# A minibinder against a Novosphingobium ASCH domain protein

The target is an ASCH domain-containing protein from Novosphingobium.

Target sequence: MKALTVHQPFASLIMAGAKPYEFRSWRPHAAMIGQRVVIHASSRKISKPLAADLFVAVRDQALSSIVTATLDPAKALPVLARAWEPAGEPLPLSAGLGTVIIGQPIPAQEVADAPGLPLAEGEQDLWAWPMLDVQRWTQPAPESGAQRFWHWTRS

Starting minibinder: MDEELKKEVKKVAEDYLDKYKKTGNKDFYIIAKGIESFGEYFFELYKNGEISNLEGLEKLLDYYENQ

Here is the predicted structure of the unmutated complex.
């Protein structure tokens, strides 16, 4: 099984069912479409300004990016609160969180066009990867990540 | 209602807005807005009975007050 490394809080947002699309400047190989992959949280610590900005955007429904505009607020806010709250249980880092099926990638513009959302500068060349059939593990599986798709050796 | 904690949320957020005004660092402005929005979120949860206390908000304010 392959893994895809994602920065927090976005890895946990996917696993909560709050983030229906992963946005990348590249497309998965055709052989990866319809395949189940591990979502792995990177080692990168979440910056508090980023966590605050995402929380405010989602709670106040500010359409600041295609990422925040496509989140489910009810499912996203508890995750973002954990990312923001310094004394709470932190979101997992350097760990597999569960699995998803990669759907057919579409241009980010098509995601924005359907609800009539304008793309921000820098979003115009992104691909939206549907994150389908989310299966969250009860325990994160500690593992270091790699770039792009990499081989997951734990079951 | 814990009016003292509401005043503390406002005070800590205003301190960060002042840091932004003195330094021009937008991270302080963003954190200030985050403190206000998170405070309102926590008070809503408390009023609705979704959480039983405001300890998480108190710890957040202590953290950002001491940065």
């Amino acid at each position: 099984m392959k893994a895809l490394t994602v920065h927090q809080p976005f890895a946990s947002l996917i696993m909560a069912g709050a983030k229906p699309y992963e946005f990348r400047s590249w497309r998965p190989h055709a052989a990866m479409i319809g395949q189940r992959v591990v979502i792995h949280a990177s080692s990168r610590k979440i910056s508090k300004p980023l966590a605050a900005d995402l929380f405010v955007a989602v709670r106040d429904q500010a359409l600041s990016s295609i990422v925040t505009a496509t989140l489910d607020p009810a499912k996203a806010l508890p995750v973002l609160a954990r990312a923001w709250e310094p004394a709470g249980e932190p979101l997992p880092l350097s760990a597999g969180l569960g699995t998803v099926i990669i759907g057919q990638p579409i241009p980010a513009q098509e995601v924005a066009d359907a609800p009539g959302l304008p793309l921000a500068e820098g979003e115009q060349d992104l691909w939206a990867w549907p994150m389908l059939d989310v299966q969250r593990w009860t325990q994160p599986a500690p593992e270091s990540g790699a770039q792009r798709f990499w081989h997951w050796t734990r079951s | 209602m814990d009016e003292e904690l509401k005043k503390e949320v406002k005070k800590v957020a205003e301190d960060y807005l002042d840091k932004y005004k003195k330094t021009g660092n937008k991270d302080f402005y963003i954190i200030a807005k985050g403190i206000e929005s998170f405070g309102e979120y926590f008070f809503e949860l408390y009023k609705n009975g979704e959480i039983s206390n405001l300890e998480g908000l108190e710890k957040l304010l202590d953290y950002y007050e001491n940065q």

All structures and binding changes described here come from a computational model that scores predicted interfaces; none is measured.

## Helix 2 and the surface around target W84

The binder substitution I31M is predicted to be advantageous. In helix 2, I31 rests against the target's P49, whereas methionine also reaches target K48 and W84, probably because its chain is longer and more flexible. Binder Y64 also gains a hydrogen bond to the W84 backbone. This mutant becomes the current lead.

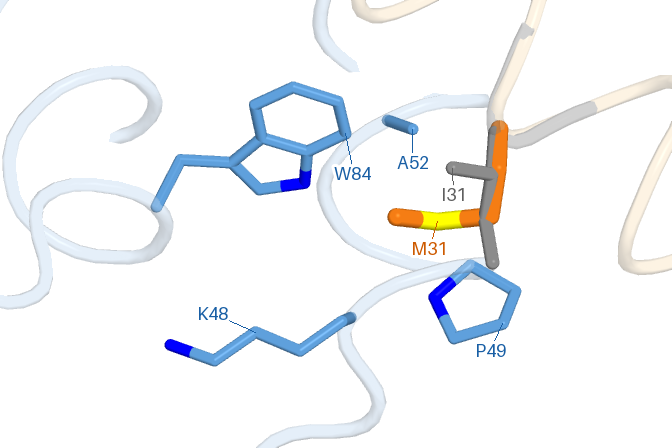
I31M beside target K48, P49, A52 and W84, with the old side chain in gray, the new one in orange and the target in blue. Each close-up shows one of several predicted models, with close polar atoms joined by dashes; only those that persist from model to model count as bonds in the text.

With G34A/F38I, predicted affinity decreases sharply. Binder G34 only grazes target A52, V56 and W84, while F38 lies against target F55, A81 and W84. The model cannot place the mutant reliably, and neither substitution can be blamed individually.

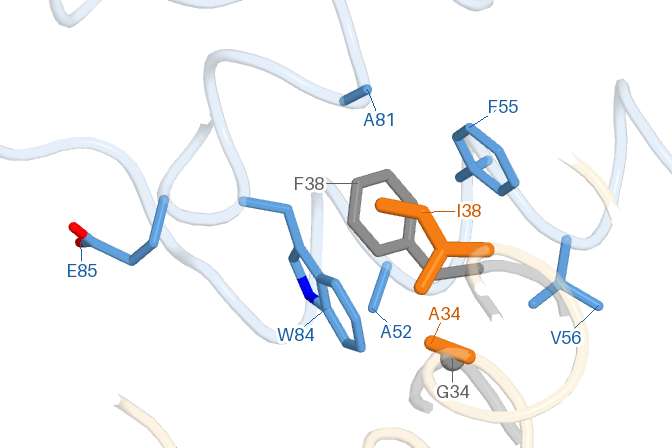
G34A/F38I with target A52, F55, V56, A81, W84 and E85.

K33N/Y41F ranks far lower than the current lead. Binder K33 has marginal contact with target V56, and Y41 sits on target F55 and L77. The pair removes a positive charge and a hydroxyl group, but no dependable bound structure emerges to show which matters.

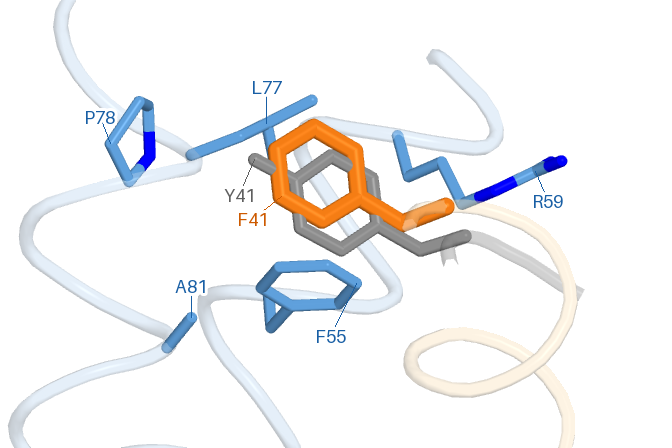
Y41F near target F55, R59, L77, P78 and A81.

G34A alone is predicted to be severely damaging. The new methyl group presses on target A52 and W84, while binder I30 and M31 lose target P49 and binder Y64 loses its hydrogen bond. Glycine presumably lets the helix lie closer to the target than even alanine allows, so G34 stays.

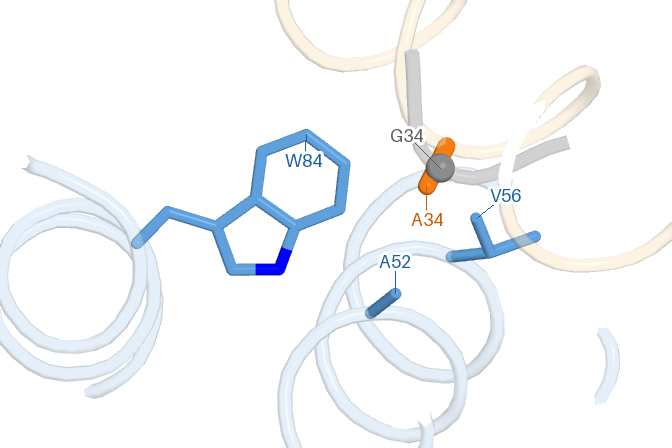
G34A facing target A52, V56 and W84.

## Charged edges and the hydrophobic center

Computed binding goes up with G56R. Glycine at this position in binder helix 3 has no stable contact with the target, but arginine forms a salt bridge with E85 in a target loop. Binder L60 now meets E85 as well. Charge complementarity is the likely benefit, and G56R joins the current lead.

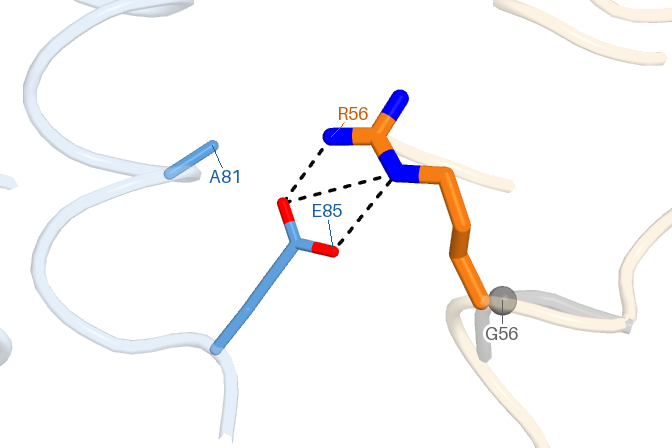
G56R with target A81 and E85.

In this background, G34A underperforms badly in silico. Alanine again touches target A52 and W84, and binder M31 loses target K48. Binder E40 no longer lies close to the like-charged target D60, but any relief appears too small to offset crowding at position 34.

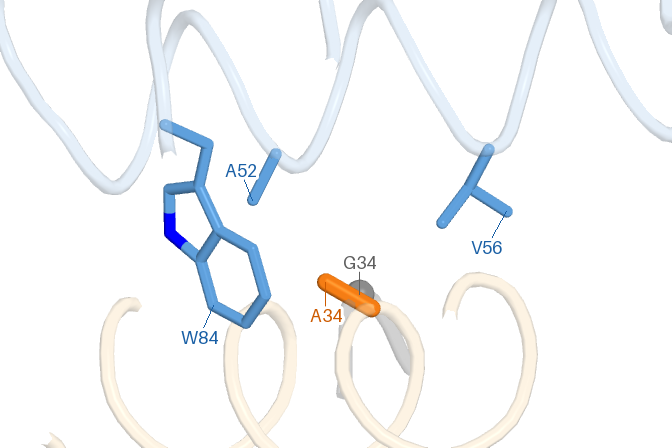
G34A in the R56-containing binder, with target A52, V56 and W84.

For E40K/Y64N, predicted affinity drops steeply. Binder E40 forms a salt bridge with target R59, though it also sits near target D60. Binder Y64 leans on target W84 and hydrogen-bonds to its backbone. Reversing the charge and removing the ring could each be costly, but the mutant's placement is too uncertain to reveal its contacts.

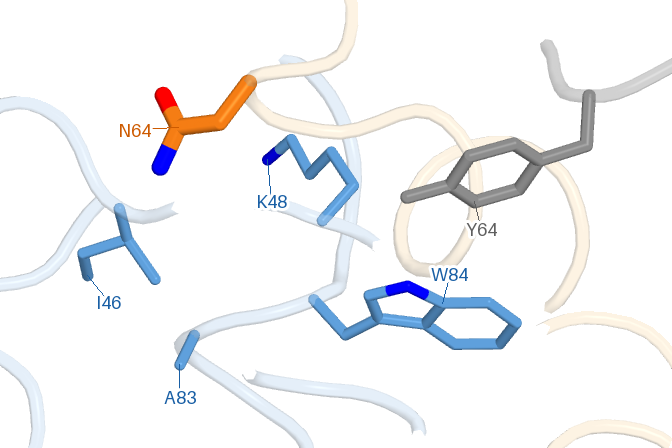
Y64N, with the mutant overlaid on the earlier design's pose, near target I46, K48, A83 and W84.

F38L/L60F outperforms the current lead in silico and replaces it. Leucine at binder position 38 keeps the contacts with target F55, A81 and W84, and phenylalanine at 60 keeps those with target W84, E85 and P86. Since the partners are unchanged, the gain may come from a better fit when aromatic bulk moves from helix 2 to helix 3. The credit belongs to the pair.

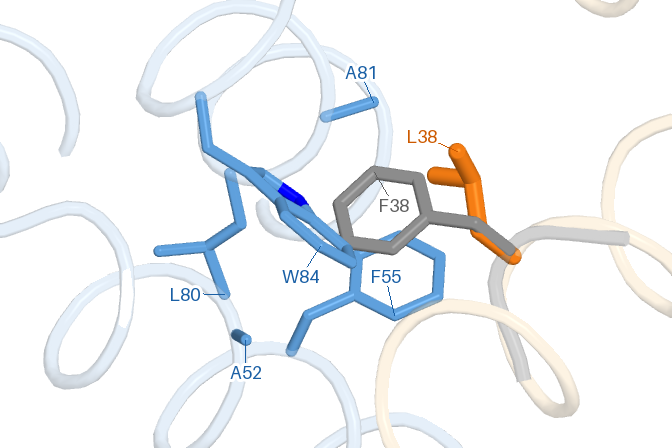
F38L among target A52, F55, L80, A81 and W84.

Added to this lead, G34A ranks much lower. The binder shifts on the target, so that A34 meets target F55 and A81 and makes a backbone hydrogen bond to W84. Binder D27 and I30 lose target P49, and I30 also loses target D53. The methyl group seems to find room only by displacing the helix.

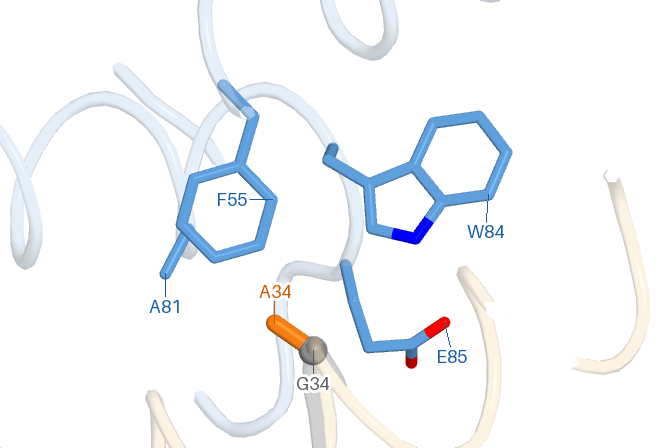
G34A, with the previous binder overlaid on the new pose, near target F55, A81, W84 and E85.

## Helix 3 and the target loop

Computed binding goes down with the double reversion R56G/F60L. The salt bridge to target E85 disappears, and leucine at binder position 60 holds only target W84, where phenylalanine also covers E85 and P86. Both losses loosen the hold on the loop, though their shares cannot be separated.

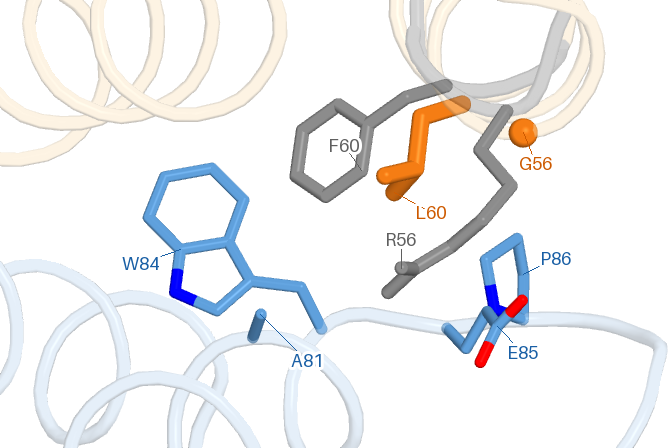
R56G/F60L with target A81, W84, E85 and P86.

Y64A is predicted to be damaging. The binder's tyrosine supplies both a ring against target W84 and a hydrogen bond to its backbone. Alanine, apparently too short for either role, makes no lasting contact.

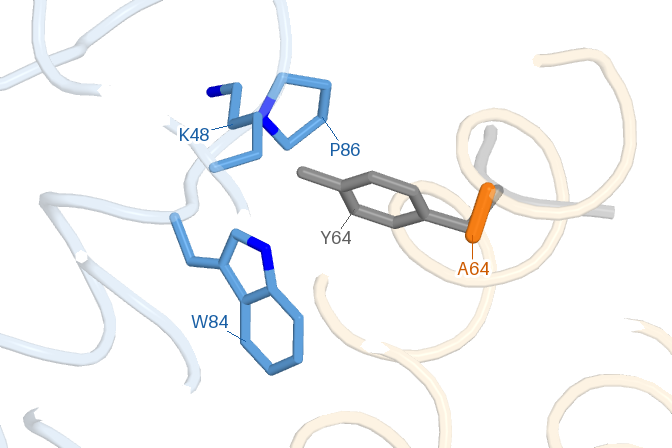
Y64A near target K48, W84 and P86.

R56E/F60Y brings a large decrease in predicted affinity. The binder's R56 pairs with target E85, so glutamate would be expected to turn attraction into repulsion. Tyrosine adds a hydroxyl to the ring that covers target W84, E85 and P86. The model finds no convincing arrangement for the complex, so both explanations remain conjecture, and the current lead is unchanged.

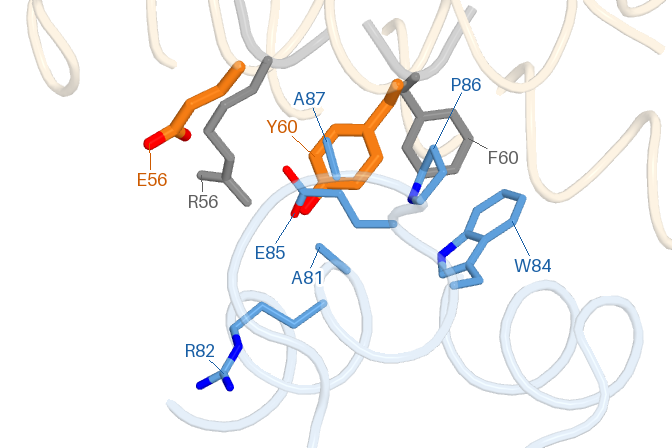
R56E/F60Y, with the mutant overlaid on the earlier design's pose, near target A81, R82, W84, E85, P86 and A87.

## The periphery and the contact face

F43E/L54Y ranks higher and is carried forward. Binder position 43 is in helix 2 and position 54 is in a loop, and neither contacts the target consistently before or after substitution. The only interface change is that binder M31 loses target K48, so the contacts do not explain the gain. An indirect effect on the binder's fold is possible.

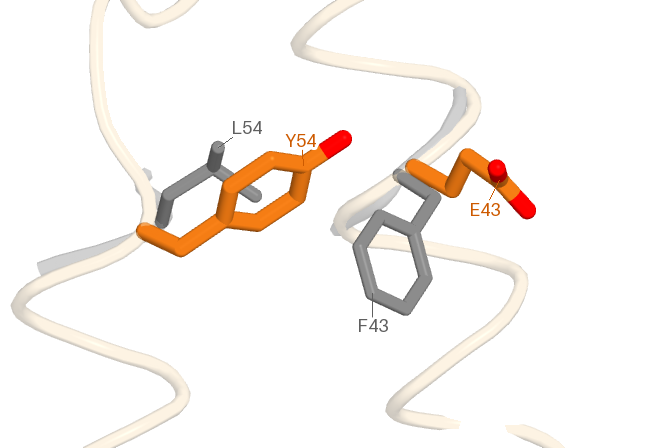
F43E/L54Y, with no target residue near enough to be drawn.

With Y64V, computed binding falls a long way. Like alanine, valine keeps neither the packing nor the hydrogen bond with target W84. Binder M31 regains target K48 and binder Y41 reaches target A81, without making up the loss. Valine's poor helix propensity may add to the cost, although the two mutants are made in different leads.

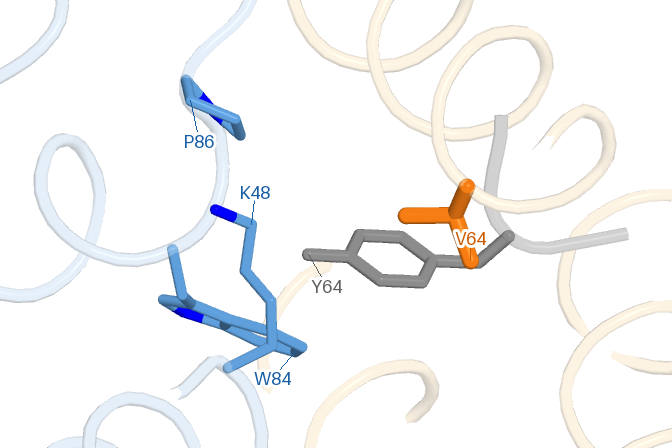
Y64V near target K48, W84 and P86.

M31A/E40K underperforms by a wide margin in silico. Alanine gives up the methionine's contacts with target P49 and W84, and lysine merely brushes target R59, with which glutamate forms a salt bridge. Binder I35 also loses W84, and Y64 loses its hydrogen bond. Poorer packing and an unfavorable charge may both contribute.

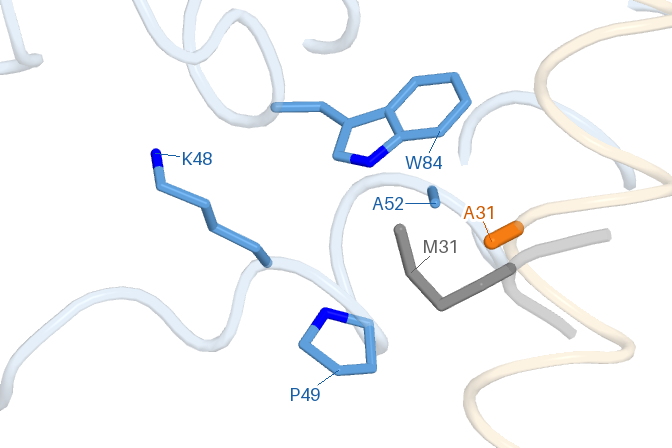
M31A near target K48, P49, A52 and W84.

R56Q is predicted to be strongly damaging. The binder's glutamine still lies against target E85 and hydrogen-bonds to it, but a neutral amide cannot form a salt bridge. This suggests that the positive charge matters, beyond simply reaching E85. The current lead keeps its arginine.

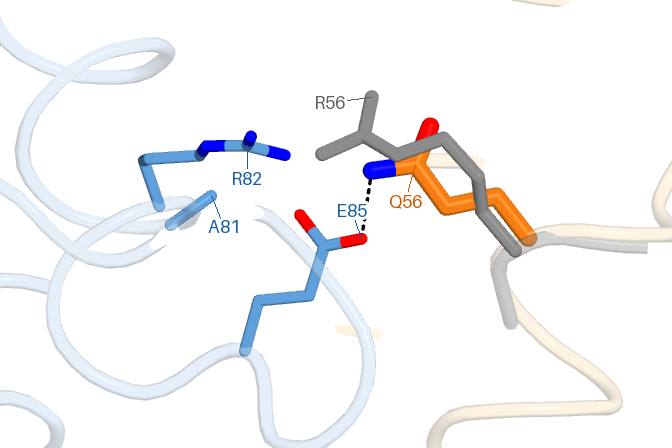
R56Q with target A81, R82 and E85.

## The whole interface

The best design overall carries I31M/F38L/F43E/L54Y/G56R/L60F. It ranks far higher than the starting minibinder, and its interface is predicted with confidence.

Final sequence: MDEELKKEVKKVAEDYLDKYKKTGNKDFYIMAKGIESLGEYFEELYKNGEISNYERLEKFLDYYENQ

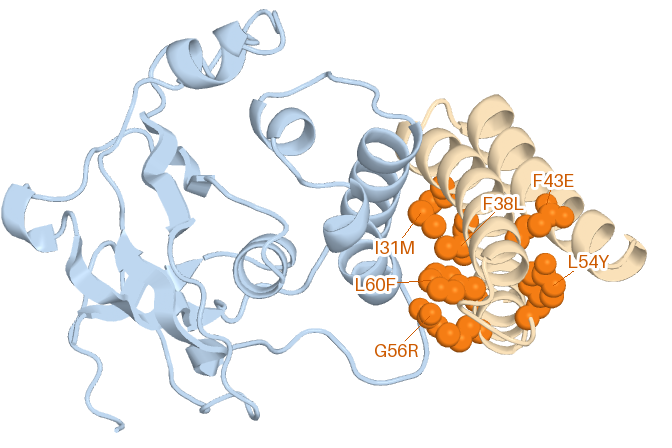
The final complex, with the target in pale blue, the binder in pale orange and the side chains that differ from the start as orange spheres.

## What the target asks of a binder

The predictions favor a hydrophobic surface built around target W84, which is met by binder M31, I35, L38, F60 and Y64. Position 31 suits a long, flexible side chain that spans target P49 and W84. Leucine at 38 with phenylalanine at 60 is preferred to the reverse arrangement. Position 64 favors tyrosine, which offers both a ring and a hydrogen bond to the target backbone.

Around this center, binder D27 and I30 cover target P49, S37 and Y41 cover target F55, and Y63 rests on target P86, though none of these is tested alone. At the edges, the model favors opposite charges: arginine at binder position 56 for target E85 and, on evidence from double mutants only, glutamate at 40 for target R59. E43 and Y54 are favored together for reasons the contacts leave open.

The predictions argue against giving up glycine at binder position 34, where even alanine is costly in every background tried. They also disfavor small aliphatic residues at 64 and loss of the positive charge at 56. Added contacts or a substitute hydrogen bond do not guarantee higher predicted affinity: this target appears to reward a closely seated helix, a well-covered W84 and matched charges at the rim.